A proline flanked by an arginine and a glutamate, in a loop just past the end of a helix, marks this site on a bacterial class II aldolase/adducin N-terminal domain-containing protein. The binder is a nanobody, and both chains are numbered sequentially. All structures and binding outcomes here come from computed predictions of the interface, not from measurements.

Target: MNNMIKEKYAVQANEIVEYSKLAYSMKLVSAAGGNISARCGDRVLITGTNVPLRNTSHDNLVLCGMDRNVIESPANIKPSKELGLHIGVYKARPEVCYVVHLHPTFSIIASLNQKKLHLYTESARLKLKDVPIIPVSAPGSDDLVNKVVSVVSNTPNDINAFLMEAHGVLIVGKTMEDCFNQAELLEDSAKIAVFQALMNPSIK

Starting nanobody: EVQLVESGGGLVQTGDSLRLSCAASGSVSISLDTAWFRQAPGKQRELVARVSEKGYIYYADFAKVRFTISRDTAKQTVYLQMSSLRPEDTAVYYCAVLKGIYQYWGQGTQVTVSS

Modelled complex:
């Protein structure tokens, strides 16, 4: 008999596999960085720990409960060490169906400033609206999870893209396509802001 | 230790109003991210409304017009004012508080709306 991932959650699994490879090919992650999950009823389907997103397959996804318990792991691997922050988002935003955590270079550079990311383009202003910053914490730590939950829960539900200071980005949404549109627009906006700052050197 | 206690449910008719209350005690505070959920028989529990620690309020689409969430931190109580009730609103209503990654639930209060 086949398992729940293939029998109940094939749609979510397909989305995670295809978009994980897309994220890698778009250079939004490198090495074993980044993790992507989907809400599966009262469960979370997430990428495996230490699996580069280019290698994501249906077999190396991990189905977990909201208490972090592993329900199904076809490759007998642990879920991403960031599982806690994915669960935290799903609890803080019950309408969210996908959580995407990536390491895009310009977004990370923009996150190193202690100032809010300025949105220079009309598309960014209309579609991102705002990009809050989640303060730095050790990756995989409960402290990071608490900061993610605090920022996300205190942000309006039409704000879905977040910088993670010195770490990456967090994107949340009802569809994977919306998540990636947000991630791409965020990285483009960060790139523009970084180059704009270089063109306008700090005074004294 | 008692954490969250809902009250105010009951049997009402279509078009009636009800106000649900949720009292927090012990180590749990409704000053944190606090929400109302509901669960009809055979269905998944669904969000009705939430209020964040800093006061941001969110409503599910079905609740936006007819329901109002409010909070009295001095009394450690959160309310759900429900108006224009419909048979589809029949469910057990739950209060929940999110503290970090830990979610605390009350036992629920039954709301039944007759046609």
């Amino acid at each position: 008999m086949n398992n729940m991932i293939k029998e109940k959650y094939a749609v979510q699994a397909n989305e995670i596999v295809e978009y994980s490879k897309l994220a890698y090919s778009m250079k939004l992650v490198s090495a074993a960085g980044g993790n992507i999950s989907a809400r599966c009823g009262d469960r979370v389907l997430i990428t495996g720990t230490n699996v580069p997103l280019r290698n994501t397959s249906h077999d190396n996804l991990v189905l977990c409960g909201m208490d972090r318990n592993v329900i199904e792991s076809p490759a007998n691997i642990k879920p991403s060490k960031e599982l806690g922050l994915h669960i935290g988002v799903y609890k803080a935003r019950p309408e969210v169906c996908y959580v995407v955590h990536l390491h895009p270079t310009f977004s990370i550079i923009a996150s190193l400033n202690q100032k809010k990311l300025h949105l220079y383009t009309e598309s960014a202003r209309l579609k991102l609206k705002d990009v809050p910053i989640i303060p730095v914490s050790a990756p995989g730590s409960d402290d990071l999870v608490n900061k993610v939950v605090s920022v996300v829960s205190n942000t309006p539900n039409d704000i879905n893209a977040f910088l993670m200071e010195a770490h990456g980005v967090l994107i949340v949404g009802k569809t994977m396509e919306d998540c990636f549109n947000q991630a791409e627009l965020l990285e483009d906006s960060a790139k523009i802001a970084v180059f704009q700052a270089l063109m306008n050197p700090s005074i004294k | 230790e008692v954490q969250l206690v809902e009250s105010g449910g009951g049997l009402v008719q279509t078009g009636d109003s009800l106000r649900l209350s949720c009292a927090a005690s012990g180590s749990v505070s409704i000053s944190l991210d606090t929400a109302w959920f509901r669960q009809a028989p055979g269905k998944q529990r669904e969000l009705v409304a939430r209020v964040s620690e800093k006061g941001y309020i969110y409503y599910a689409d079905f609740a936006k017009v007819r329901f109002t969430i409010s909070r009295d931190t001095a009394k450690q109580t959160v309310y759900l004012q429900m108006s224009s009730l419909r048979p589809e609103d029949t469910a057990v209503y739950y209060c929940a508080v999110l503290k970090g990654i830990y979610q605390y639930w009350g036992q629920g209060t039954q709301v039944t709306v007759s046609s």

That proline is target P94, and binder framework residues F37 and L47 rest on it. Each variant is built on the baseline, the best design so far, and compared with it.

Q: In binder CDR2, S52 and the K54 backbone hydrogen-bond to target N154, while Y56 lies against target P156. Is predicted binding up, down or flat after S52Q/K54S/Y56V?

A: Sharply down. The variant cannot be placed reliably. Losing the ring against the proline may matter, but the three mutations cannot be separated.

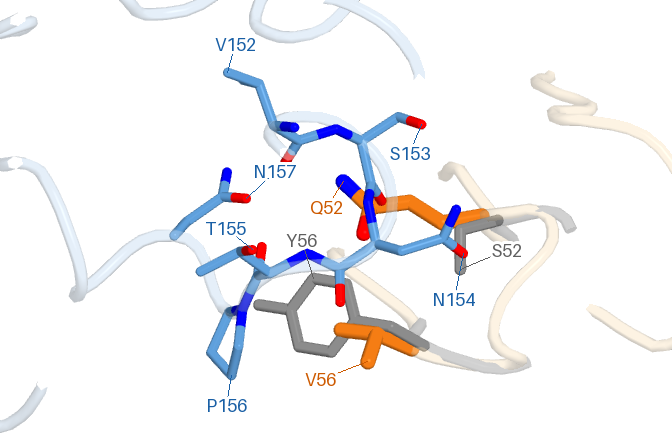
S52Q and Y56V overlaid on the baseline pose near target N154 and P156, with old side chains gray, new ones orange and target residues blue. In every panel, a dashed line is a polar contact in that particular model; only those that persist from model to model count as bonds in the text.

Q: In CDR2, R50 hydrogen-bonds to target N157 and the backbone of A92 and S153, and K54 touches target N154. How would R50Y/K54Q change modelled engagement?

A: It weakens engagement, leaving the pose uncertain. Tyrosine probably cannot reproduce arginine's fan of hydrogen bonds, though K54Q may contribute.

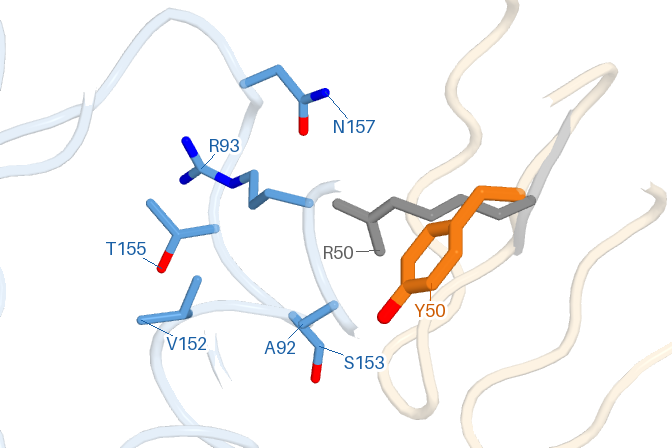
R50Y overlaid on the baseline pose near target A92, R93, S153 and N157.

Q: G100 in CDR3 grazes target N146 and V149. Could you check whether G100L gives the target a stronger predicted partner?

A: No, a much weaker one, with no dependable pose. The loop may need glycine's small size or backbone freedom.

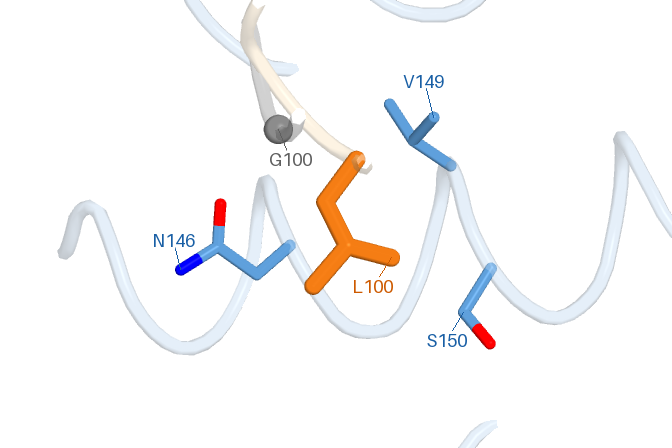
G100L beside target N146, V149 and S150.

Q: E53 in CDR2 brushes target N154. I101 in CDR3 rests on target V145, and its backbone hydrogen-bonds to target K91. Is predicted binding up, down or flat after E53S/I101T?

A: Up, and this becomes the baseline. S53 hydrogen-bonds to target N154 as S52 lets go. T101 keeps the backbone bond and lies against target N146, while binder Y58 bonds to target K174. Small hydroxyl side chains plausibly suit these asparagines, but neither mutation can claim the gain alone.

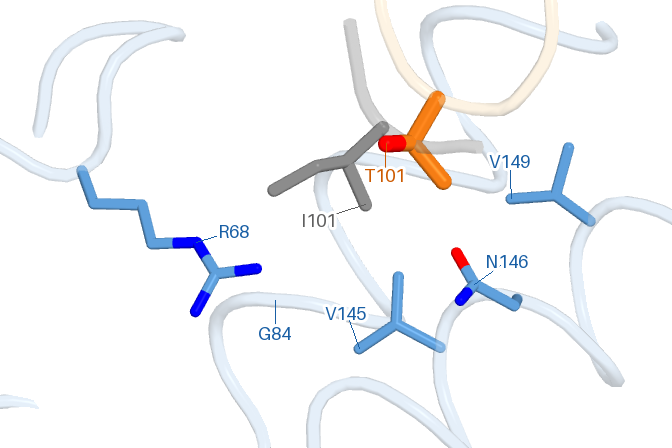
I101T near target V145, N146 and V149.

Q: Binder R50 now forms a salt bridge with target E95 and bonds to A92 and N157. Binder S53 bonds to target N154, and G100 skims target V149. How would R50K/S53A/G100R change modelled engagement?

A: It weakens engagement greatly, and no clear pose emerges. Lysine has fewer hydrogen-bond donors, alanine lacks the hydroxyl, and arginine adds bulk. Any of these could be responsible.

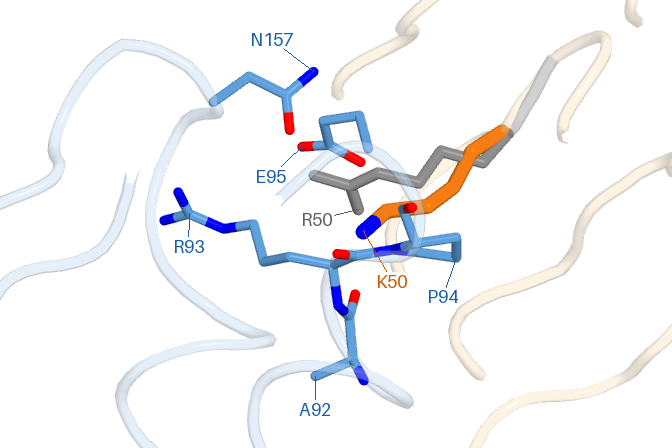
R50K overlaid on the baseline pose near target A92, E95 and N157.

Q: Q103 in CDR3 makes only glancing contact with target K91. Does Q103L give the target a stronger predicted partner?

A: No, a far weaker one on this baseline, with an uncertain placement. So light a contact does not explain the drop.

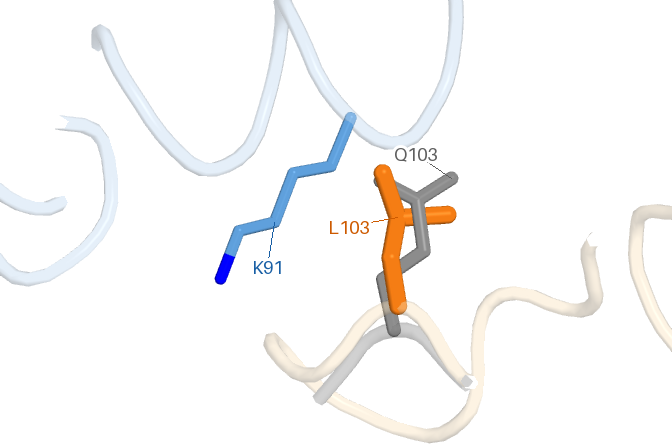
Q103L overlaid on the baseline pose beside target K91.

Q: I57 in CDR2 just reaches target N157. Is predicted binding up, down or flat after I57Y?

A: Far down, without a trustworthy pose. The larger ring might disturb CDR2, but the contacts reveal no cause.

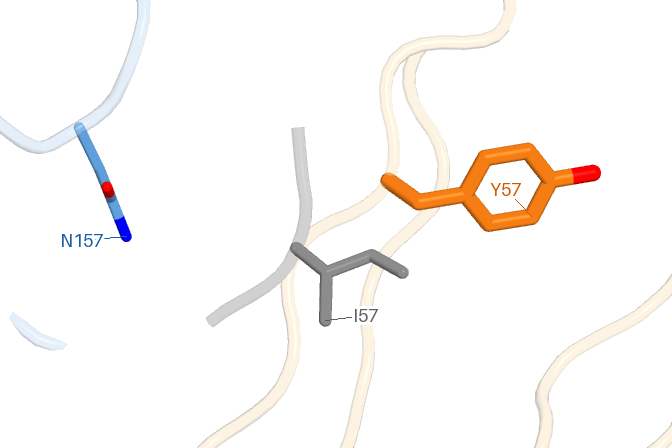
I57Y beside target N157.

Q: Y102 in CDR3 has no lasting contact with the target. How would Y102D change modelled engagement?

A: It strengthens engagement and is kept. D102 lightly touches target K91, so charge attraction may help. Binder S52 regains target N154 and Y56 bonds to the target N157 backbone, while Y58 loses target E95 and K174.

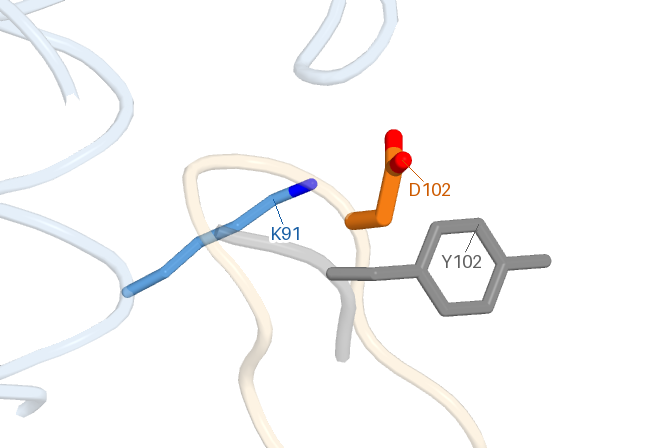
Y102D beside target K91.

Q: S53 in CDR2 hydrogen-bonds to target N154, and L98 in CDR3 nestles against target K91 and A92. Could you check whether S53R/L98G makes a stronger predicted partner?

A: No, a much weaker one, with no settled pose. Glycine removes a hydrophobic contact, but the blame may be shared.

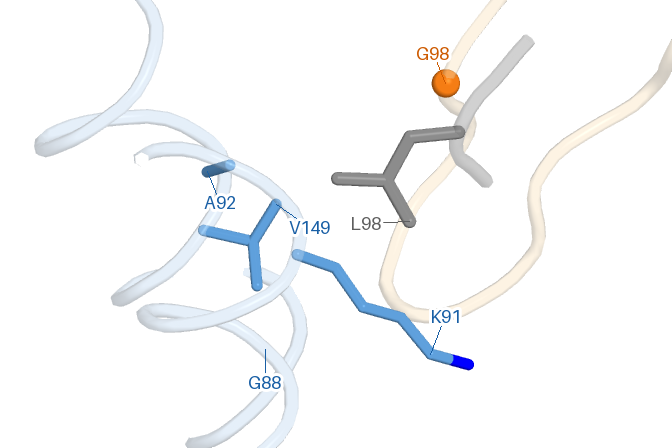
L98G near target K91, A92 and V149.

Q: Binder S53 has its hydrogen bond to target N154. Is predicted binding up, down or flat after S53R alone?

A: Steeply down. R53 lies against N154 without that bond. Binder R50 also loses its bond to the target A92 backbone, and T101 its bond to target R68. This baseline seems to depend on that polar network.

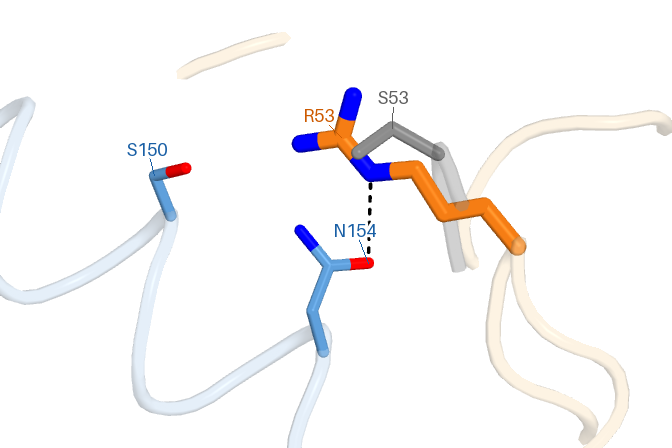
S53R beside target S150 and N154.

Q: D33 in CDR1 sits at the edge of contact with target A92 and S153. How would D33Q change modelled engagement?

A: It strengthens engagement greatly and joins the baseline. Q33 presses on target A92 and hydrogen-bonds to its backbone, probably because a longer, neutral amide can donate to a carbonyl where aspartate cannot. Binder R50 gives up A92 and bridges to target E95, which Y58 also touches. The binder I57 backbone replaces Y56 in bonding to target N157.

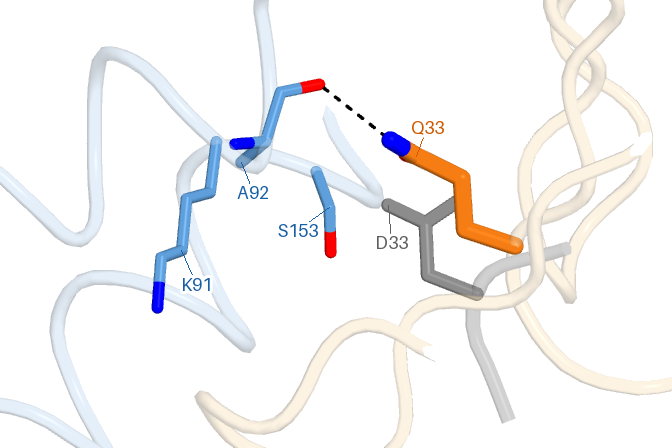
D33Q near target K91, A92 and S153.

Q: K54 in CDR2 touches target N154 and bonds to it through the backbone, while L98 in CDR3 contacts target K91 and A92. Does K54F/L98F give the target a stronger predicted partner?

A: No, a far weaker one that cannot be positioned with confidence. Either rigid ring could fit poorly where a more flexible chain sat.

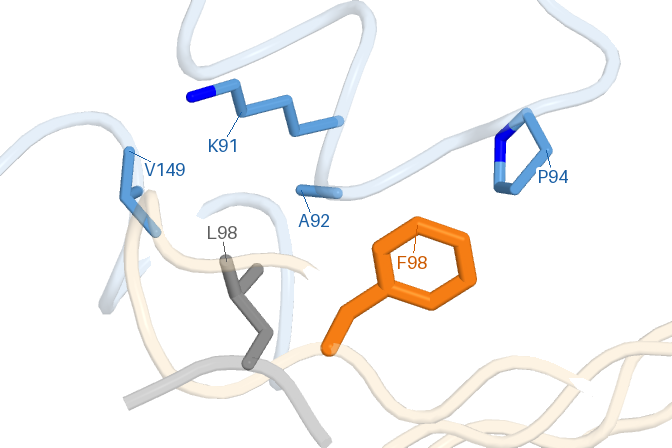
L98F near target K91, A92, P94 and V149.

Q: Binder S53 bonds to target N154. In CDR3, the T101 backbone bonds to target K91, which Q103 grazes. Is predicted binding up, down or flat after S53R/T101Y/Q103L?

A: Up, and all three are kept. Y101 spreads over target D142, V145, N146 and V149 and hydrogen-bonds to D142. L103 rests on target K91, D102 forms a salt bridge with it, and L98 reaches target V149. R53 only brushes target N154, and K54 loses its backbone bond there.

S53R and Q103L each lowered the prediction alone on earlier baselines. The tyrosine's broad contact may outweigh their costs, or the changed surroundings may accommodate them; T101Y is never tested alone.

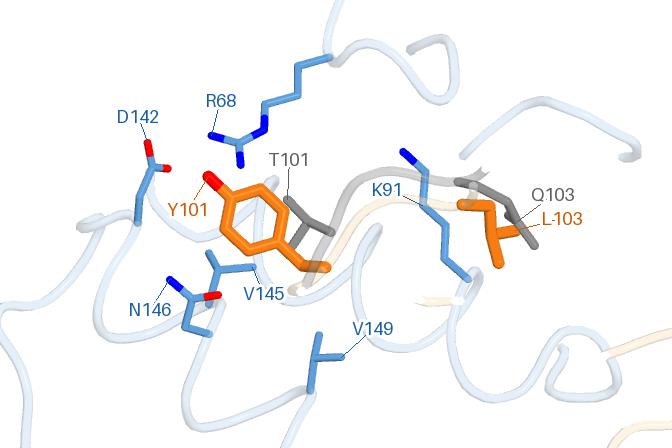
T101Y and Q103L near target K91, D142, V145, N146 and V149.

Q: Binder R50 lies along target R93 despite their like charges, bridges to target E95 and bonds to N157. How would R50I change modelled engagement?

A: It weakens engagement severely, and the pose becomes unreliable. The salt bridge and hydrogen bond, which isoleucine cannot make, appear to outweigh any repulsion.

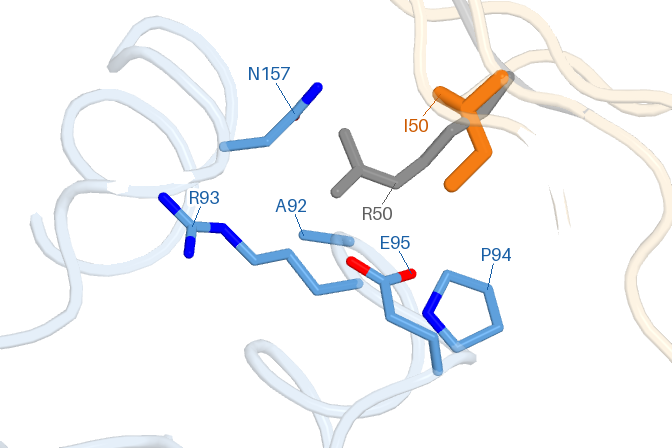
R50I overlaid on the baseline pose near target R93, E95 and N157.

Q: L103 in CDR3 leans on target K91. Could you check whether L103R makes a stronger predicted partner?

A: No, a weaker one. R103 bonds to the target K91 backbone, but Y101 shifts from target D142 toward I87 and G88, and L98 leaves target V149. Those losses, perhaps with repulsion from the lysine, seem to cost more than the new contacts return.

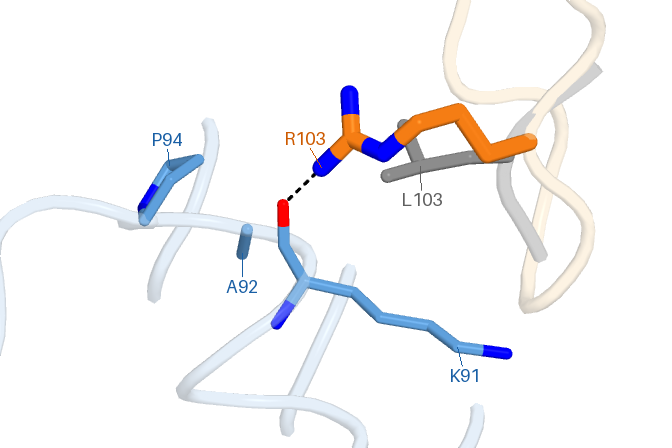
L103R near target K91, A92 and P94.

The best design carries D33Q/E53R/I101Y/Y102D/Q103L. It has a confidently modelled interface and is predicted to bind far better than the start.

Final nanobody: EVQLVESGGGLVQTGDSLRLSCAASGSVSISLQTAWFRQAPGKQRELVARVSRKGYIYYADFAKVRFTISRDTAKQTVYLQMSSLRPEDTAVYYCAVLKGYDLYWGQGTQVTVSS

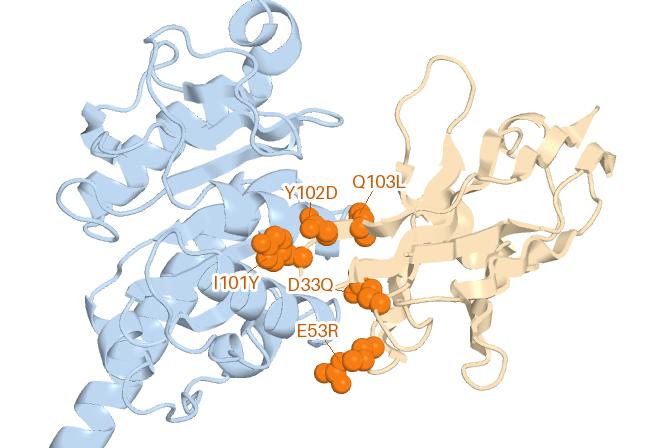
The final complex, with the target pale blue, the binder pale orange and side chains that differ from the start as orange spheres.

For this target, the predictions favor a neutral hydrogen-bond donor at binder position 33, reaching the target A92 backbone, and arginine at 50, serving target E95 and N157. Binder F37 and L47 cover target P94, while Y56 and Y58 line the target loop from N154 to N157. In CDR3, the favored combination has leucine at 98 against target A92 and V149, tyrosine at 101 along the helix bearing target D142, and aspartate at 102 with leucine at 103 around target K91.

The predictions disfavor replacing binder R50, enlarging G100 or I57, and placing arginine at 103. Glycine and phenylalanine at 98 also fare poorly, though only tested alongside other mutations. Binder R53 and L103 are favored only within the final combination and should not be assumed to help on their own.